# Shaping a minibinder against a tetraphosphatase's strands

A methionine, flanked in sequence by a tyrosine and a phenylalanine, sits on a strand of the target, bis(5'-nucleosyl)-tetraphosphatase [asymmetrical] from unclassified Candidatus Peregrinibacteria. A 69-residue minibinder meets this surface with two helices and a stretch of strands and loops. All structures and binding effects here are computed; none is measured.

Target sequence, possibly a single domain: MAREHSAGIIVFRRVRDKQLYLILHYQAGHWGFPKGHIEFEETDKEAATREVAEETGIYSIDIDDNFHEELKYMFTDGDHKILKTVTFFLGETNQEEVTLSKEHKDYKWLPFNFAYKTVTFESTKELLRKADDYLNSQSDGNL

Starting binder: GLSEEERKELEEFLELAQRALKILEEKGESANPDKSYEQPSDDGVQKFTYEEYVAFVKEFIAEIEEELQ

Computed backbone of the complex, before any changes:
Amino acid sequence: MAREHSAGIIVFRRVRDKQLYLILHYQAGHWGFPKGHIEFEETDKEAATREVAEETGIYSIDIDDNFHEELKYMFTDGDHKILKTVTFFLGETNQEEVTLSKEHKDYKWLPFNFAYKTVTFESTKELLRKADDYLNSQSDGNL
Amino acid sequence: GLSEEERKELEEFLELAQRALKILEEKGESANPDKSYEQPSDDGVQKFTYEEYVAFVKEFIAEIEEELQ
Repeated sequence: MAREHSAGIIVFRRVRDKQLYLILHYQAGHWGFPKGHIEFEETDKEAATREVAEETGIYSIDIDDNFHEELKYMFTDGDHKILKTVTFFLGETNQEEVTLSKEHKDYKWLPFNFAYKTVTFESTKELLRKADDYLNSQSDGNL
Repeated sequence: GLSEEERKELEEFLELAQRALKILEEKGESANPDKSYEQPSDDGVQKFTYEEYVAFVKEFIAEIEEELQ
């Protein structure tokens, strides 16, 4: 049985008084956050930053030092059973422009309520809610 | 053998799978026999009938328990 570890970022922008989350439409049909496998003895944060840049062209992200969450799930790939862990960080960007990799067919910048409805899996919806609660519980002032 | 970190990770997946199985057995198929069950994967969604999904979860539990021995 294989064990896989990936990292990703819940990417958001602030537009006026709203938080807009980046939601990607994968070629496989589901909607979720950018993520990918950890490589070359990268830290989780380094892998997440690299994968977001590769998948979306977003390279300017201010990653929050106090938020990280894990998703765990199990699946099969052919006859291989896989235990998957994905570590997600939370990061703000000023970049609106997205250049998708071949793994994705669309993207949206959505406020929480629409993003929550759009992401496909319940575990991803709960992760988004935790991120949104976290951001709203912070004093969003600089410093 | 298994490292402490590997054992802890397997135990977390075992708990996840056992909790999923308990929910499936408590609710069963009685309310909606045509319901499909969806499991995320890196390349999409794996879809199951109730019986297929119960078997899927049981297979993972058995294999994780084997590795923990």

Every swap is in the binder. Each mutant is compared with the parent, the best design so far, which stays in place unless a mutant scores above it.

## The strands, loops and flanking helices

Q: Binder K35, in a loop, and K47, in strand 2, make no lasting target contact. What does K35G+K47T do?

A: Predicted affinity is essentially unchanged. The new residues also stay clear of the target, which probably explains the tolerance.

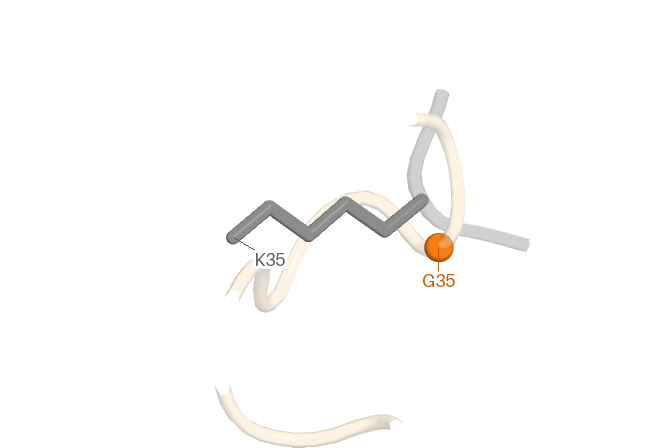
K35G, with no target residue near enough to draw; close-ups show old side chains in gray, new ones in orange and target residues in blue. Only one of the repeated predictions is pictured each time, with dashes for its possible hydrogen bonds; some don't hold up in repeat predictions, and the text doesn't count them.

Q: L16 in helix 1 rests on target K72, and E63 in helix 2 touches target M1 and forms a salt bridge with K81. How does L16F+E63Y fare?

A: It scores far below the parent. The rings keep the same partners, but the salt bridge goes and binder F13 leaves target M74. Added bulk may unsettle the helices.

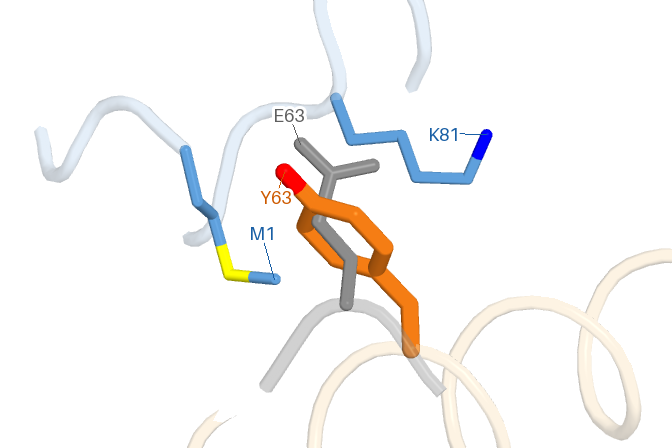
E63Y beside target M1 and K81.

Q: Loop residue V45 lies against target F121. What happens with V45P+E63A, which also replaces the glutamate paired with target K81?

A: Predicted affinity rises, and this mutant becomes the parent. P45 keeps F121, and A63 touches M1 and K81 without a salt bridge, while binder E6 gains one with target R3. Proline may stiffen the loop or alanine ease the fit; their effects cannot be separated.

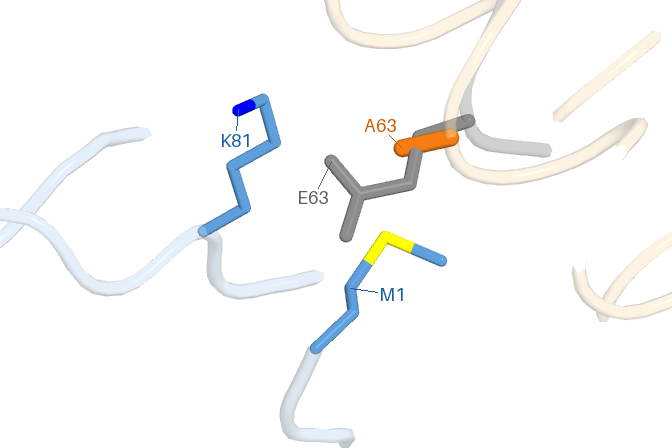
E63A with target M1 and K81.

Q: A17 in helix 1 touches target M74, and P45 touches target F121. What about A17W+P45Y?

A: Predicted affinity falls steeply. No reliable bound arrangement emerges, so crowding by either ring is only a guess.

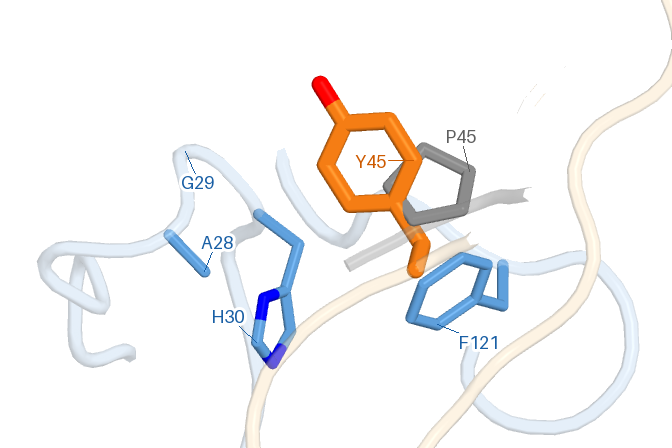
P45Y near target A28, G29, H30 and F121.

## Helix contacts and the adjoining loop

Q: F13 in helix 1 reaches target K72, M74, L83 and K84, while L16 covers K72. What follows from F13V+L16D?

A: The mutant scores far below the parent. V13 retains only L83, D16 has no stable partner, and binder A17 loses M74. Lost nonpolar coverage is the likely cost, and aspartate finds no salt bridge with K72 to offset it.

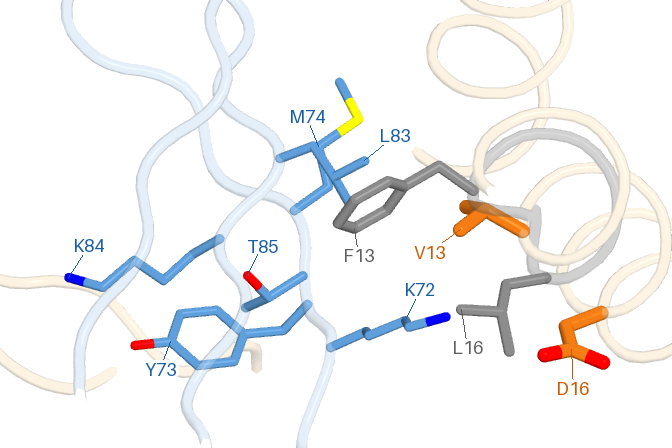
F13V+L16D facing target K72, M74, L83 and K84.

Q: In helix 2, F56 meets target F75, and A63 meets target M1 and K81. Where does F56M+A63L land?

A: Below the parent. L63 keeps alanine's partners, but M56 has no steady hold on the target. Losing an aromatic contact or crowding position 63 could each be responsible.

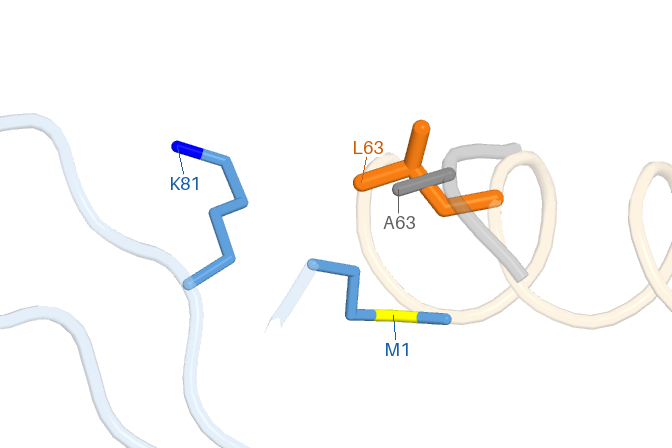
A63L next to target M1 and K81.

Q: E6 in helix 1 pairs with target R3, and loop residue G44 grazes target A28, H30 and F121. Does E6D+G44A matter?

A: It scores about level with the parent. D6 preserves the salt bridge and A44 just brushes A28, so either acid seems to serve beside R3.

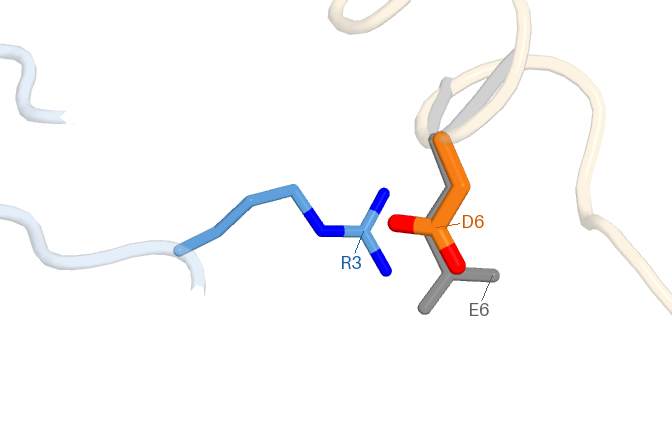
E6D with target R3.

Q: F13 spans target K72, M74, L83 and K84, and loop residue S41 touches target F75. What comes of F13L+S41A?

A: A large fall in predicted affinity, with no dependable model of the complex. Leucine may not substitute for the flat ring, though losing serine's hydroxyl could also matter.

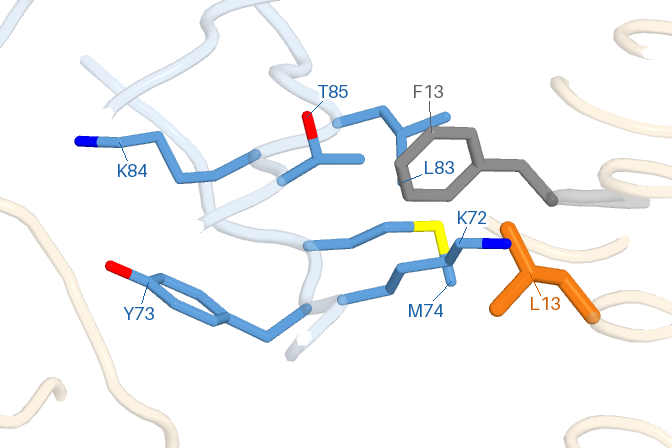
F13L among target K72, Y73, M74, L83, K84 and T85.

Q: A17 sits against target M74. What does A17I do alone?

A: Predicted affinity falls sharply. I17 still touches M74, but binder E6 and E12 lose their salt bridges to target R3 and K72. The branched side chain probably displaces helix 1 from a spot sized for alanine.

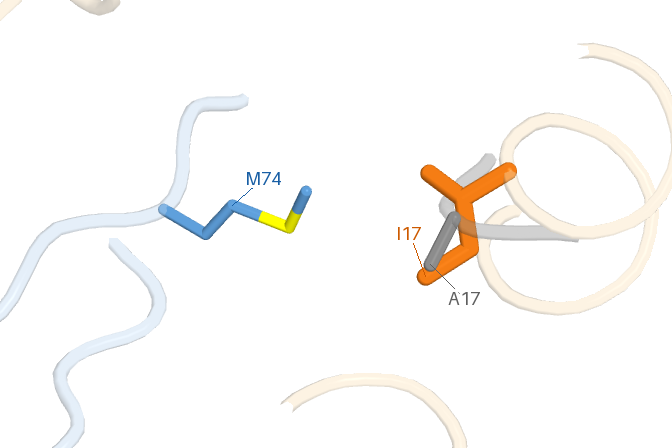
A17I against target M74.

Q: Besides A17's contact with target M74, Q46 in strand 2 hydrogen-bonds to the backbone of target T76. How does A17P+Q46I compare?

A: It scores below the parent. P17 keeps M74, while I46 only skims target F75 and T76. Isoleucine's side chain cannot hydrogen-bond, and proline may distort the helix.

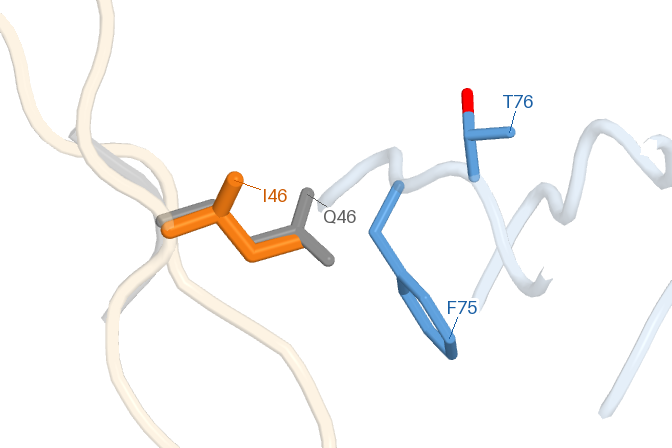
Q46I near target F75 and T76.

## Around the target's F75, D77 and K81

Q: Loop residue D43 lies near the like-charged target D77, and A63 touches target M1 and K81. What does D43N+A63D change?

A: Predicted affinity holds roughly steady. N43 hydrogen-bonds to D77 and D63 forms a salt bridge with K81. These exposed polar pairings may merely replace interactions with water.

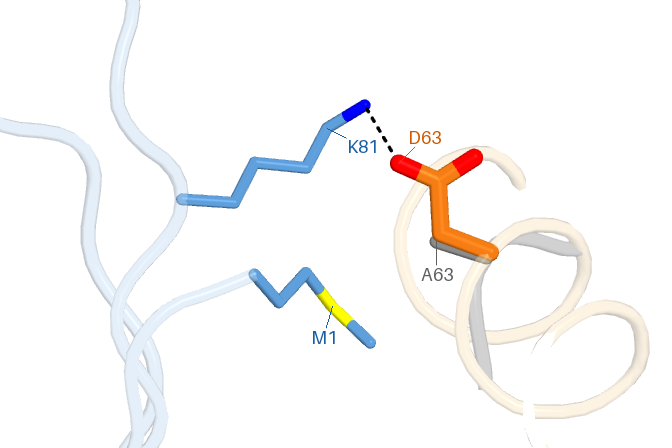
A63D with target M1 and K81.

Q: With D43 still beside target D77, and E51 in helix 2 making no lasting target contact, what does D43L+E51K bring?

A: It scores above the parent and replaces it. L43 lies against target F75 and D77, and binder D42 gains a hydrogen bond to target Y73. Trading repulsion for nonpolar contact is a plausible reason, though K51, still without a partner, could help through overall charge.

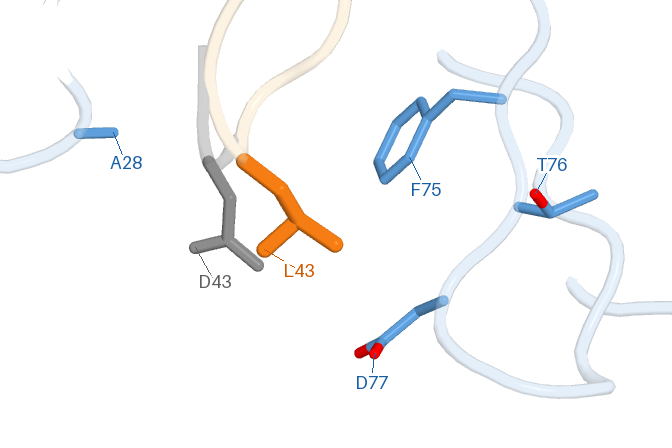
D43L beside target A28, F75, T76 and D77.

Q: L16 rests on target K72, and F60 in helix 2 spreads over target M74, F75, T76, K81 and L83. What is the effect of L16E+F60V?

A: Predicted affinity falls a long way. E16 touches K72 without a salt bridge, and V60 keeps only M74. Valine appears too small to fill the ring's place.

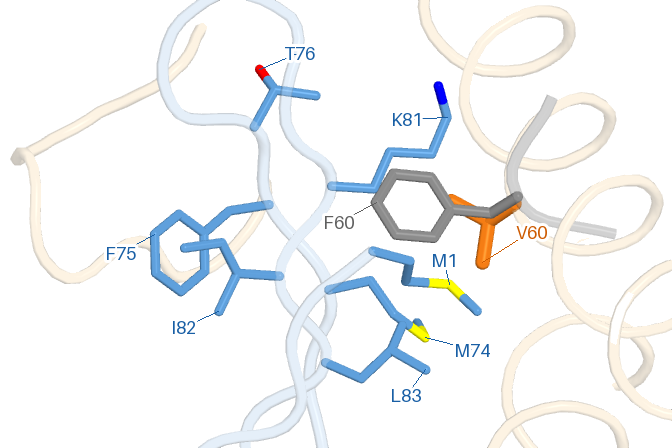
F60V facing target M74, F75, T76, K81 and L83.

Q: Loop residue D34 has no regular target partner. What if the F60 swap accompanies a change there, as D34S+F60V?

A: This mutant scores below the parent. S34 stays clear, and V60 makes only glancing contact with target M74, K81 and L83. The shared swap implicates F60V, and the steeper earlier fall suggests L16E adds its own cost.

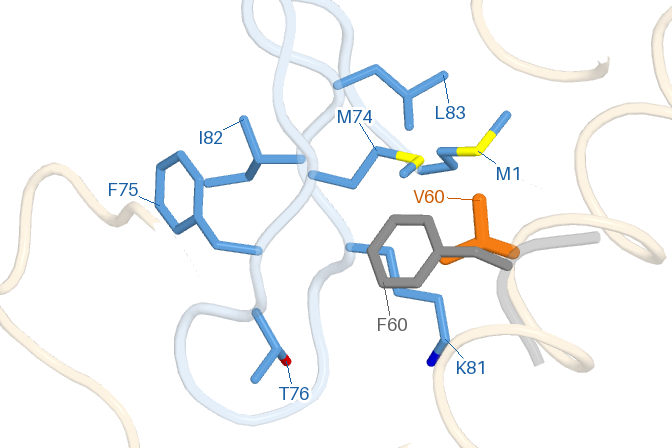
F60V near target M74, K81 and L83.

## Helix 2 and its neighbors

Q: A63 touches target M1 and K81. How does A63F fare by itself?

A: Far below the parent. F63 gains no new partner, while binder F60 loses target T76 and I64 loses M1. The ring probably pushes helix 2 out of position.

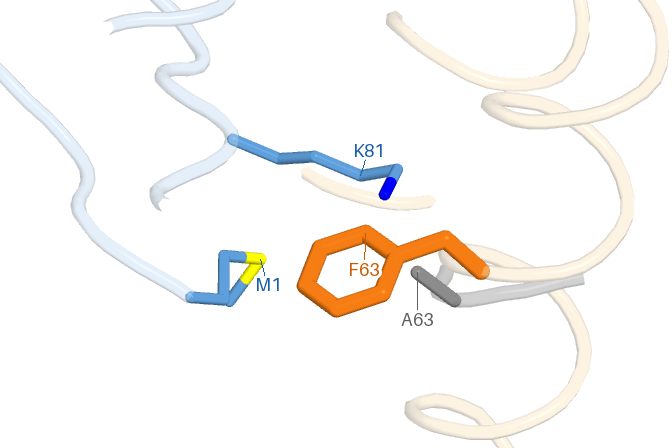
A63F between target M1 and K81.

Q: S41 touches target F75, and A63 lies by target M1 and K81. What does S41T+A63W do?

A: Predicted affinity falls heavily. Both residues keep their partners, but binder A17 and D42 lose packing against target M74 and Y73, respectively. Bulk at 63 is again suspect, although threonine may contribute.

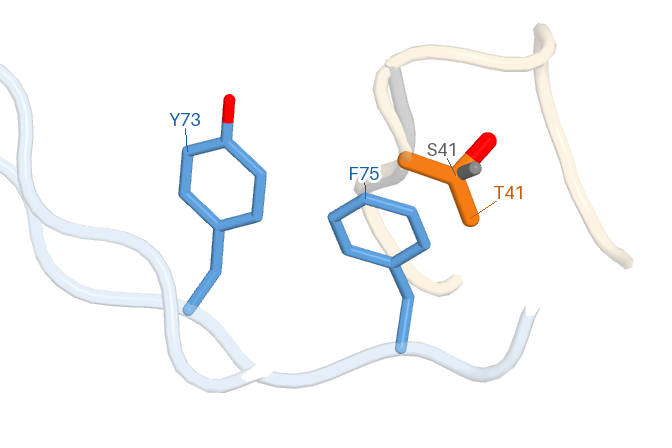
S41T with target Y73 and F75.

Q: V57 in helix 2 makes no consistent target contact. What happens with V57F?

A: Predicted affinity rises, giving a new parent. F57 reaches target M74, as binder F56 now does, while F13 shifts from M74 to target Y73. The ring probably fills space around the methionine that valine cannot reach.

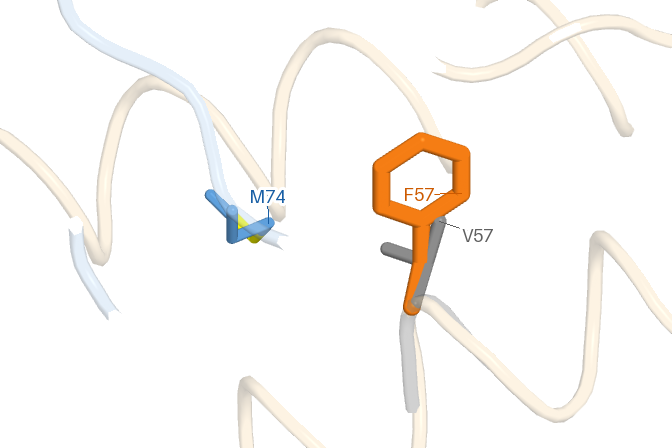
V57F beside target M74.

Q: E59 in helix 2 grazes target K81, and A63 touches target M1 and K81. How does E59L+A63P score?

A: Below the parent. L59 settles against K81 and P63 keeps alanine's partners, but binder E67 loses M1. Proline, lacking a backbone NH, may bend the helix end away.

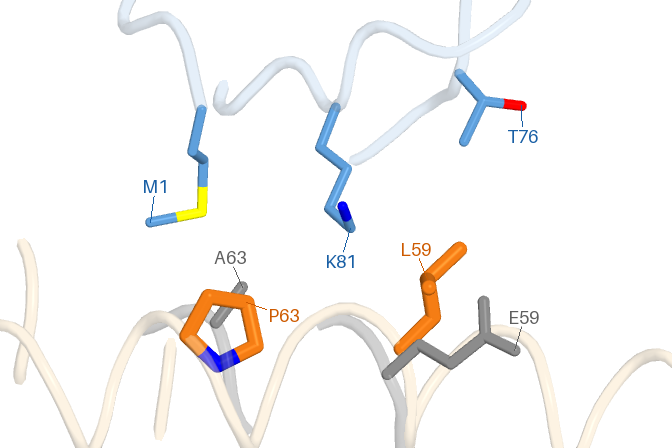
E59L+A63P near target M1, T76 and K81.

Q: L10 in helix 1 skims target M1, R3 and L83, and E67 in helix 2 touches M1. What results from L10W+E67W?

A: Predicted affinity falls steeply. W10 reaches target K72, L83 and T85, and W67 covers M1, R3 and L83. However, binder F13 loses L83 and E12 loses its salt bridge to K72, suggesting that the rings displace useful contacts.

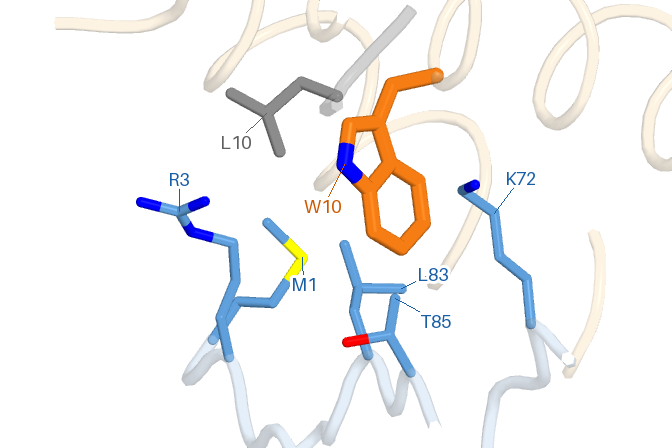
L10W among target M1, R3, K72, L83 and T85.

## What this target wants

The best design carries D43L+V45P+E51K+V57F+E63A. It scores far above the start, with a confidently modelled interface.

Final binder: GLSEEERKELEEFLELAQRALKILEEKGESANPDKSYEQPSDLGPQKFTYKEYVAFFKEFIAAIEEELQ

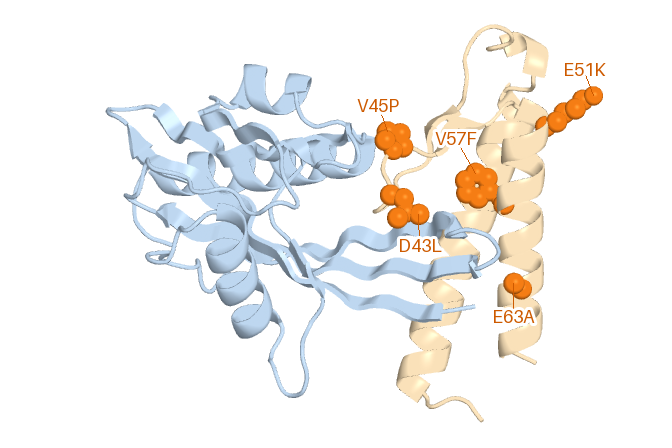
The final complex, with the target pale blue, the binder pale orange and side chains that differ from the start as orange spheres.

The predictions favor an aromatic cluster over the target's strands: binder F13 on K72, Y73, L83 and K84, F56 and F57 around M74, and F60 stretching from M74 to L83. Beside it they prefer leucine at 16 and small residues at 17 and 63. Alanine suits both spots, and aspartate appears tolerable at 63.

In the loop, they favor nonpolar L43 against target F75 and D77, and P45 against F121, though each arrives with a second swap. Binder Q39 and Q46 hydrogen-bond to the target backbone at M74 and T76. Binder E12 pairs with target K72, and D42 with target K35 and K84, although neither acid is tested by a swap.

The predictions discourage shrinking the phenylalanines, adding bulk at 17 or 63, placing acids at 16, putting proline inside the helices, and installing tryptophans at 10 and 67 together. Extra bulk seems to pay where it reaches the target without dislodging the contacts that hold the helices in place.